Target, a putative inner membrane protein from bacteria: MTTPCFRYQWDAAKALANRRKHGVSFDVAVGVFRDPLALTIADPAHSETEERWITLGVVPETGLLVVVHTWAEWSENEIDVRMISARRASRREQRDYEGGDL

Starting antibody Fv: VH: QVQLVQSGAEVKKPGASVKVSCKASGYTFTDYRINWMRQAPGQGLEWMGWIIPSSGGTTYADKFQGRVTFTLDTSISTAYMELSRLRSDDTAVYYCARFNSSIDGITALDIWGQGTLVTVSS VL: DVVMTQSPLSLPVTLGQPASISCRSSQSSPYPIQPNHLHWYLQKPGQSPQLLIYEVSNRFSGVPDRFSGSGSGTDFTLKISRVEAEDVGVYYCMQIINRRFTFGQGTKLEIK

This is the structural model for those sequences.
């Protein structure tokens, strides 16, 4: 009996670029997936060759983040999540998180 | 002691509205979302939606969209659920519950009100 | 729409024997993300629901260690190693997906 294992992956160069551009490390940003109130929607603008998703979730001590990522079941007990970008949420995105459905 | 206390039982006619109150005590009301559920006699639990006391933001389950309204009076730490255009199949016990999202690492509906029976009969 | 399906719906058990309740999420899309926000509640006769297990496997304060939760993906299980008289009631699983809360139909546990 096991809880599913989430494997978070990313390109190291892209993680460094994201930290320089947005001030958010991917190590911290994976915390959005532990927010039971997170909102996740498909990213149709960038889903032409791979399934991309946008997750809006709160990370303790960091605040509300917007994460672009993939999601794949690799095996029965493993879910692979590749981090693409992470940034702090805008004021509008904060209202979306605190208000009604997106 | 942390608790949610709901208003008393109500009997309504079809087409009327009902407003159930849920008063919080023993914690900071604005720190936690209030969820509303109902349970028809002999049936399971059904989520109706939530309200965020700090902002007034709401989310309604699709089934109740347009018939239910959640409101607050933060000065008395109280949430309200109003269900309009009542039908006989709205007869149920209505519960409020606090969603604990982060403070203790608990991410669940940890405190429930005692329930409010609403009977809709012609 | 997410549907949570519990099995069995009625569970008569002899005192001291184990019990097992399963819960399956209908979330069949390769999306998403939050399969582990699953919780278990017990509603004892005449009472409000009470939290038993949160986030798949964590026992809430005061819950005896004979209760355990497990699961992965869309399939989750609540186990009671030795059923006691105080365990009678209706057990609900509940999952949070994209801020929507969905309860299972309930499993009525009775002592036979």
């Amino acid at each position: 009996m096991t809880t599913p294992c989430f494997r978070y992956q990313w390109d190291a160069a892209k993680a460094l670029a994201n930290r320089r551009k947005h001030g958010v490390s991917f190590d911290v940003a994976v915390g959005v997936f532990r927010d039971p109130l997170a909102l996740t929607i498909a990213d149709p603008a960038h889903s032409e060759t791979e399934e991309r998703w946008i997750t809006l979730g709160v990370v303790p001590e960091t605040g509300l983040l917007v994460v672009v990522h993939t999601w794949a079941e690799w095996s029965e007990n493993e879910i692979d999540v590749r981090m693409i970008s992470a940034r702090r949420a805008s004021r509008r995105e904060q209202r979306d998180y605190e208000g009604g459905d997106l | 002691q942390v608790q949610l206390v709901q208003s008393g039982a109500e009997v309504k006619k079809p087409g009327a509205s009902v407003k159930v109150s849920c008063k919080a005590s023993g914690y900071t009301f604005t720190d936690y979302r209030i969820n509303w559920m109902r349970q028809a006699p002999g049936q399971g639990l059904e989520w109706m939606g939530w309200i965020i006391p700090s902002s007034g933001g709401t989310t309604y389950a699709d089934k109740f969209q347009g018939r239910v309204t959640f409101t607050l009076d933060t000065s008395i730490s109280t949430a309200y659920m109003e269900l309009s255009r009542l039908r006989s199949d709205d007869t149920a016990v209505y519960y409020c519950a606090r969603f604990n999202s982060s403070i203790d690492g608990i991410t669940a509906l940890d405190i429930w009100g005692q329930g409010t029976l609403v009977t809709v009969s012609s | 729409d997410v549907v949570m399906t519990q099995s069995p719906l009625s569970l008569p058990v002899t005192l001291g024997q184990p019990a097992s309740i399963s819960c399956r999420s209908s979330q069949s899309s390769p999306y998403p993300i939050q399969p582990n926000h699953l919780h278990w509640y017990l509603q004892k006769p005449g009472q409000s629901p009470q939290l038993l297990i949160y986030e798949v496997s964590n026992r809430f304060s005061g819950v005896p260690d004979r209760f355990s939760g497990s699961g992965s993906g869309t399939d989750f299980t609540l186990k009671i190693s030795r059923v006691e008289a105080e365990d009678v009631g209706v057990y609900y699983c509940m999952q949070i997906i994209n801020r929507r809360f969905t309860f299972g139909q309930g499993t009525k546990l009775e002592i036979k």

The site on the target took in the stretch from Phe33 to Thr40, strand residues such as Trp53, Val58, His69 and Trp71, the loop at Pro60 and Glu61, and residues near both ends of the chain. Antibody residues are marked VH or VL and numbered sequentially along each chain; unmarked residues belong to the target. All structures and outcomes here were computed, and none rested on a measured affinity.

VH Thr107Trp, in CDR-H3, ranked better than the starting design and became the running best. The start had no reliable modelled pose, so the threonine's contacts were unknown. The tryptophan lay against Arg34, Asp35, Pro36, Val58 and Pro60 and hydrogen-bonded to the Arg34 backbone. Its broad ring probably anchored the loop by spanning a patch of proline and valine too wide for threonine.

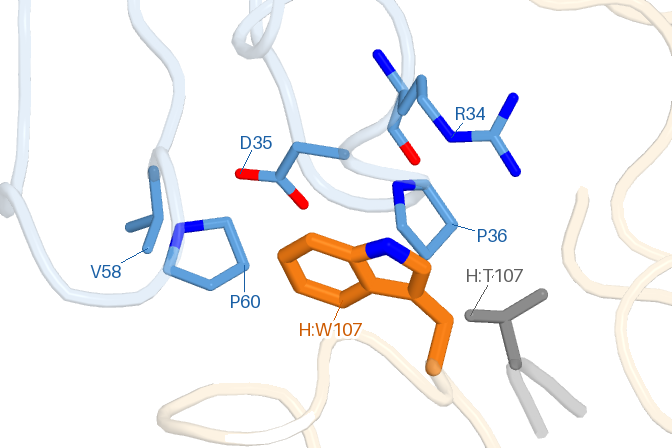
VH Thr107Trp beside Arg34, Asp35, Pro36, Val58 and Pro60, with the old side chain gray, the new one orange and target residues blue. Throughout, dashed lines are the polar contacts of just the one model drawn; the text follows the consensus of the predictions, so the two can differ.

VH Trp107Asn/VL Arg99Trp was expected to be a much weaker binder and was set aside. It could not be placed on the target with confidence. It removed both the new tryptophan and a CDR-L3 arginine that had hydrogen-bonded to the backbone of Leu37 and Tyr97 while resting on Leu37, Leu39 and Gly100. Either loss could have been responsible.

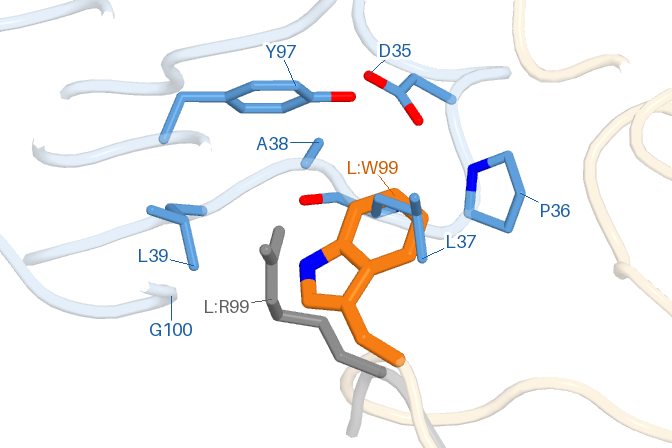
VL Arg99Trp, overlaid on the earlier design's pose, near Pro36, Leu37, Leu39, Tyr97 and Gly100.

VL Arg99Gln was predicted to be neutral, so the running best kept its arginine. Glutamine made the same backbone hydrogen bonds and the same packing contacts. Elsewhere, VH Thr59 and VL Asn98 gained bonds to the target backbone, while VH Trp107 and VL His37 lost some packing. A long hydrogen-bond donor apparently sufficed here, even without a positive charge.

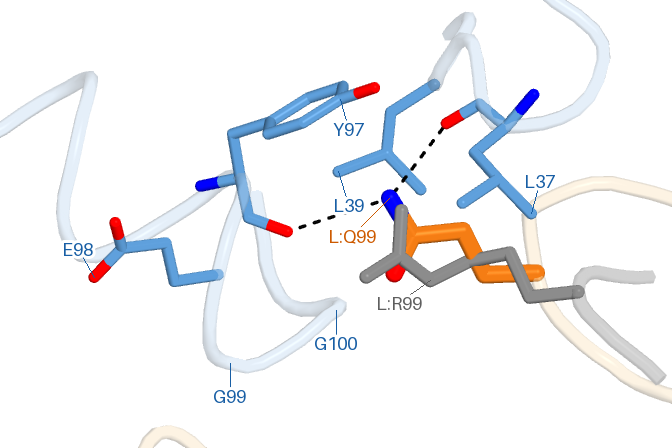
VL Arg99Gln with Leu37, Leu39 and the segment from Tyr97 to Gly100.

For VH Trp50Ile, in CDR-H2, the predicted effect was negative, and the tryptophan stayed. It had packed against Leu37, whereas the variant had no dependable pose. Isoleucine is also hydrophobic, so the position seemed to need the reach or flat face of the ring.

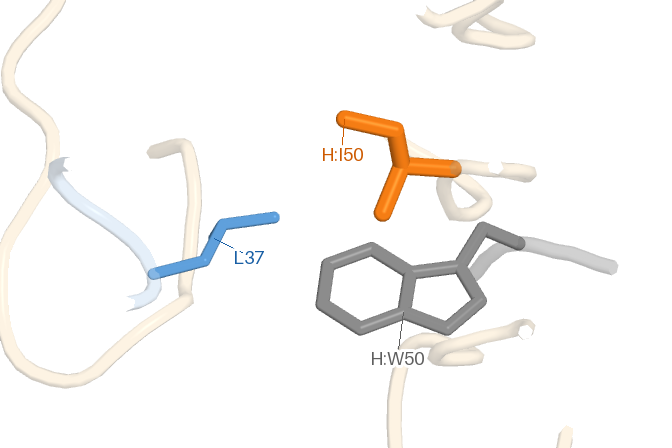
VH Trp50Ile next to Leu37.

VL Pro32Ile/Asn36Phe, in CDR-L1, ranked worse and was dropped. The proline had rested on Thr40 and Trp71, and the asparagine had only grazed Pro4. With both replaced, the binding mode became uncertain. Losing proline's backbone restraint or adding a bulky ring might have disturbed the loop, but the pair did not separate these possibilities.

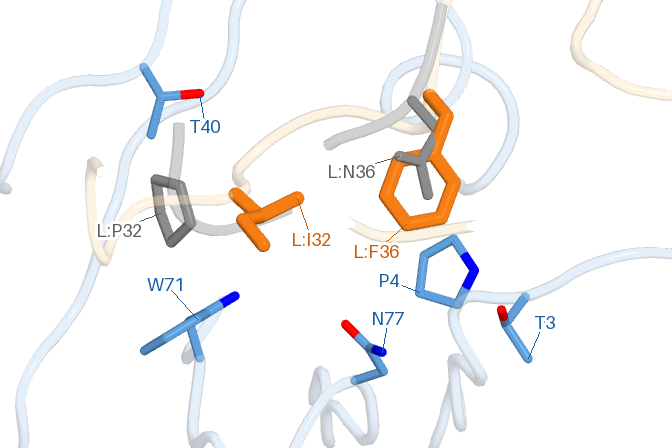
VL Pro32Ile/Asn36Phe, overlaid on the earlier design's pose, with Thr3, Pro4, Thr40, Trp71 and Asn77.

VH Arg33Tyr/Ile103Pro was predicted to be beneficial, and both swaps entered the running best. In CDR-H1, tyrosine packed against Leu37 as arginine had, plausibly giving that leucine a more suitable, uncharged neighbour. In CDR-H3, proline settled against Pro60 and Glu61, which isoleucine had hardly reached. VL His37 lost its contact with Arg34. Neither swap could be credited alone.

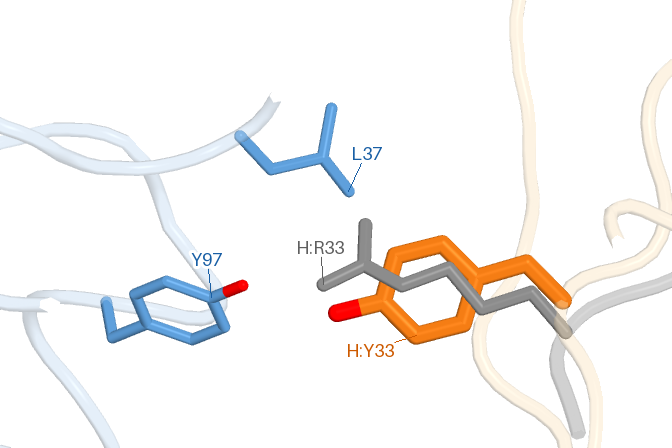
VH Arg33Tyr beside Leu37 and Tyr97.

VH Tyr33Lys/Phe99Leu was expected to be a weaker binder and was not kept. The lysine still met Leu37 and also reached Tyr97, but the new leucine only brushed Pro36 and Leu37, where phenylalanine had packed against Leu37. VH Trp107 gained a bond to the Arg34 backbone, and VL Arg99 lost contact with Gly100. Taking aromatic rings away from Leu37 was a likely cause of the decline.

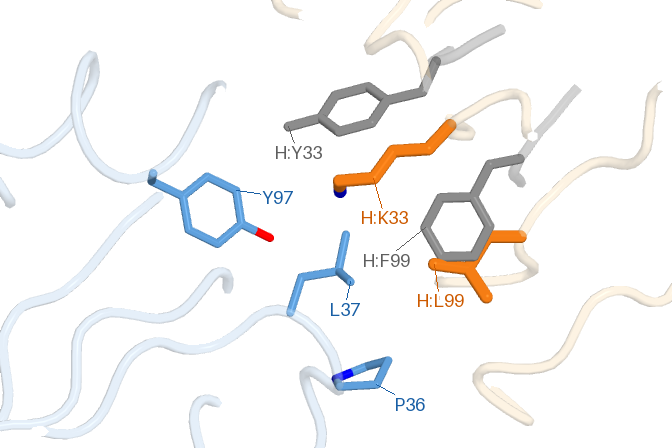
VH Tyr33Lys/Phe99Leu with Pro36, Leu37 and Tyr97.

VH Phe99Trp/VL Ile33Trp ranked far better and became the running best. VH Trp99 retained Leu37 and added Pro36. VL Ile33 had touched Phe6 and Trp71, while the tryptophan replacing it spread across Phe33, Thr40, Trp53, His69 and Trp71. Nearby, VL Tyr31 picked up Thr40 and VL Pro35 picked up Phe6. Fitting a large ring against this mostly aromatic surface looked like the bigger change, although neither swap was tested alone.

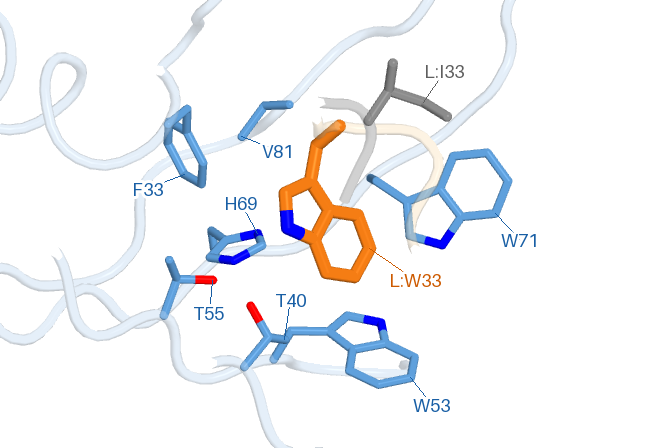
VL Ile33Trp among Phe33, Thr40, Trp53, His69 and Trp71.

The predicted effect of VH Pro103Gln/VL Arg99Ser was negative, leaving the running best unchanged. Glutamine touched Glu61 but not Pro60. Serine held on to the Leu37 backbone bond and the Gly100 contact, but lost arginine's bonds to the backbone of Tyr97 and Glu98 and its packing against Leu37 and Leu39. It was probably too short to bridge the two segments, and new backbone bonds from VH Trp50 and VH Thr59 did not make up the difference.

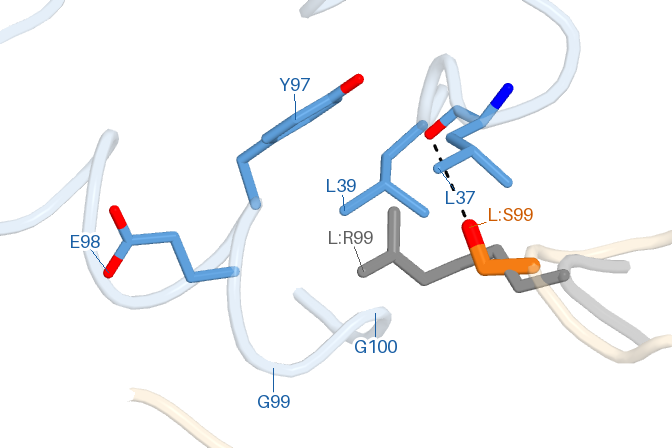
VL Arg99Ser near Leu37, Leu39, Tyr97, Glu98 and Gly100.

VL His37Leu/Arg99Asn was predicted to be strongly deleterious and was discarded. The histidine had sat against Pro36, and the arginine had linked Leu37 to the target's C-terminal segment. No trustworthy pose remained to inspect. Asparagine's shorter reach than glutamine's may have mattered, as may the missing histidine.

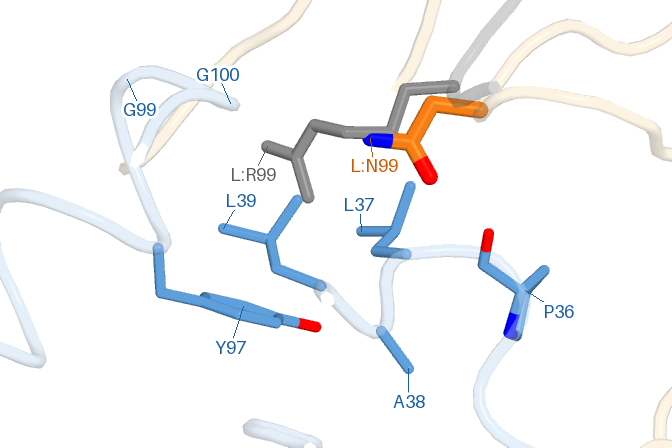
VL Arg99Asn with Pro36, Leu37, Leu39, Tyr97 and Gly100.

VL Trp33Tyr/Arg99Leu ranked far worse and went no further. Its position on the target was unresolved. Leucine's side chain cannot donate the hydrogen bonds that arginine made, and tyrosine offers less ring surface than tryptophan to the patch around Trp53 and Trp71, so both swaps could have contributed.

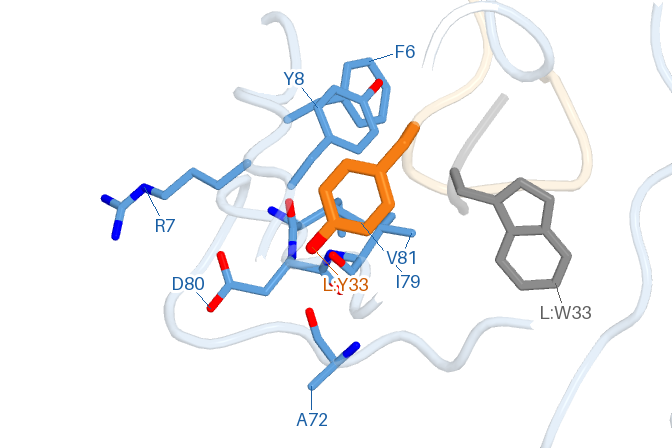
VL Trp33Tyr, overlaid on the earlier design's pose, with Phe6, Tyr8, Ile79 and Val81.

With VL Pro32Leu alone, the Fv was expected to be a weaker binder, and proline was retained. Both residues packed against Trp71, so the contacts did not explain the result. Proline may have held CDR-L1 in a shape that presented the neighbouring VL Trp33 well.

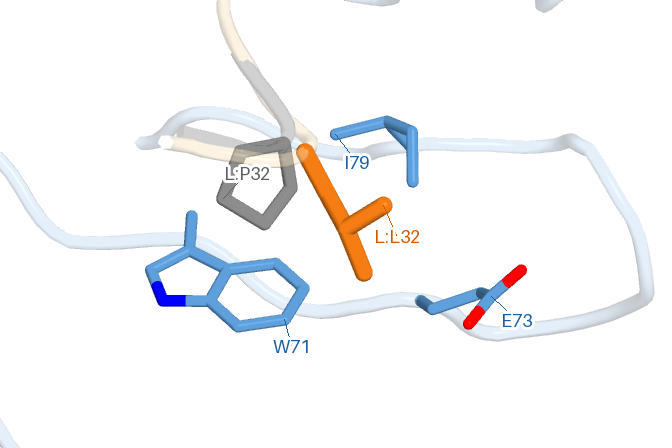
VL Pro32Leu beside Trp71, Glu73 and Ile79.

VH Ser102Leu/Pro103Ala ranked about level with the running best and was not adopted. Leucine, like serine, only skimmed Pro60, while alanine lost proline's packing against Pro60 and Glu61 and found no stable contact. This suggested that the tip of CDR-H3 contributed little to the interface.

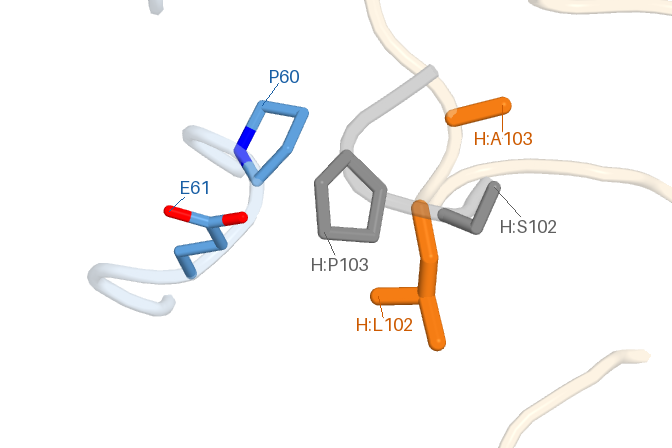
VH Ser102Leu/Pro103Ala with Pro60 and Glu61.

VH Ile52Leu/VL Arg99His had a large negative predicted effect and was rejected. The leucine touched Glu98 just as isoleucine had. Histidine kept the Leu37 backbone bond but lost those to Tyr97 and Glu98, along with the Leu39 contact, and VH Trp99 came away from Leu37. The contacts pointed toward the histidine, though a cost from the VH swap could not be excluded.

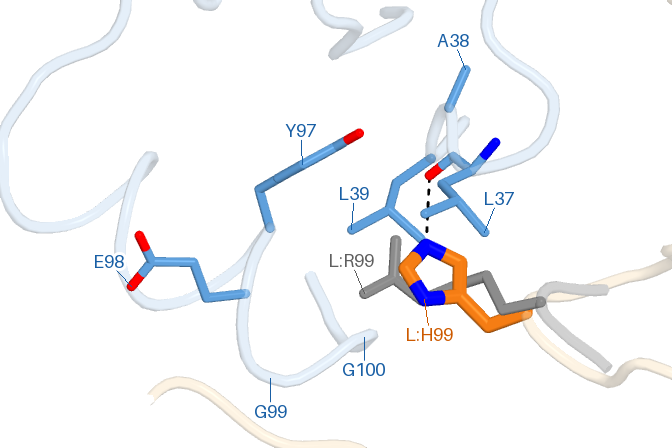
VL Arg99His near Leu37, Leu39, Tyr97, Glu98 and Gly100.

VL Tyr31Met/Pro32Leu was predicted to be highly deleterious, and the running best stood. Leucine again met Trp71, while methionine kept tyrosine's contact with Thr40 but missed Trp53. Because VL Pro32Leu alone had cost less in the same background, the tyrosine's ring against Trp53 appeared to matter, at least once the proline was gone.

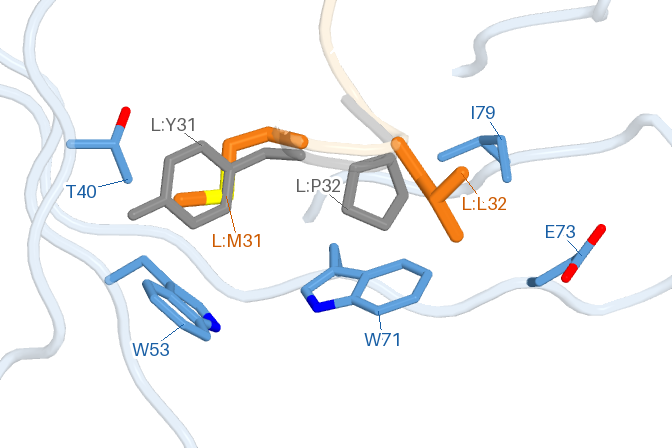
VL Tyr31Met/Pro32Leu with Thr40, Trp53, Trp71, Glu73 and Ile79.

VH Trp99Tyr/Ser102Val was predicted to be neutral and was not carried forward. Tyrosine kept Leu37 but lost Pro36, and valine stayed at the fringe of Pro60, as serine had. VH Pro103 left Pro60 and Glu61, VH Trp107 traded Val58 for Arg34, and VL Glu55 formed a salt bridge with Arg34. These gains and losses may have cancelled.

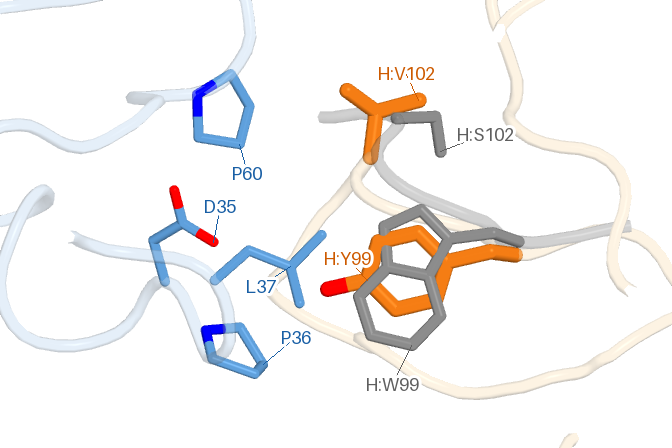
VH Trp99Tyr/Ser102Val near Asp35, Pro36, Leu37 and Pro60.

The best design overall combined VH Arg33Tyr/Phe99Trp/Ile103Pro/Thr107Trp with VL Ile33Trp. It ranked far better than the start and had a confidently predicted interface.

Its sequence: VH: QVQLVQSGAEVKKPGASVKVSCKASGYTFTDYYINWMRQAPGQGLEWMGWIIPSSGGTTYADKFQGRVTFTLDTSISTAYMELSRLRSDDTAVYYCARWNSSPDGIWALDIWGQGTLVTVSS VL: DVVMTQSPLSLPVTLGQPASISCRSSQSSPYPWQPNHLHWYLQKPGQSPQLLIYEVSNRFSGVPDRFSGSGSGTDFTLKISRVEAEDVGVYYCMQIINRRFTFGQGTKLEIK

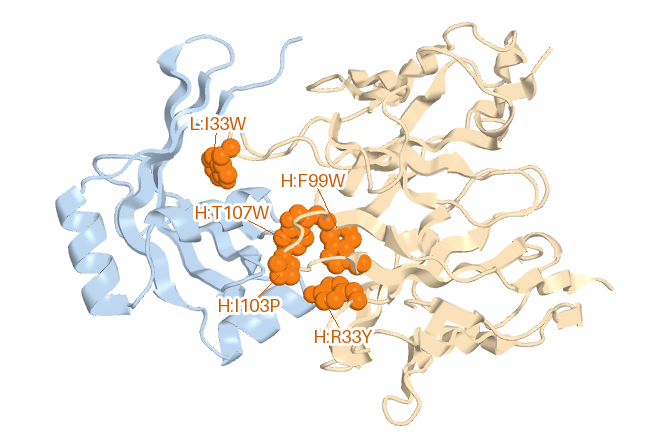
The whole final complex, with the target pale blue, the Fv pale orange and side chains that differ from the start as orange spheres.

Taken together, the predictions favored large aromatic side chains on three parts of this target. Tryptophan at VH 107 covered Pro36, Val58 and Pro60, and was the only swap to improve the ranking by itself. Rings at VH 33, VH 50 and VH 99 surrounded Leu37, with either tryptophan or tyrosine apparently acceptable at VH 99. Tryptophan at VL 33, supported by VL Tyr31 and VL Pro32, covered the surface around Trp53 and Trp71. At VL 99 the predictions favored a long hydrogen-bond donor that reached the backbone of both Leu37 and Tyr97: arginine, or glutamine in the one background tested.

VH 102 and VH 103 appeared more tolerant. The predictions argued against aliphatic replacements for VH Trp50 or VL Pro32, and against removing the other interface rings. They also disfavored short, nonpolar or ring-bearing residues at VL 99, although each of those was tried only alongside another swap.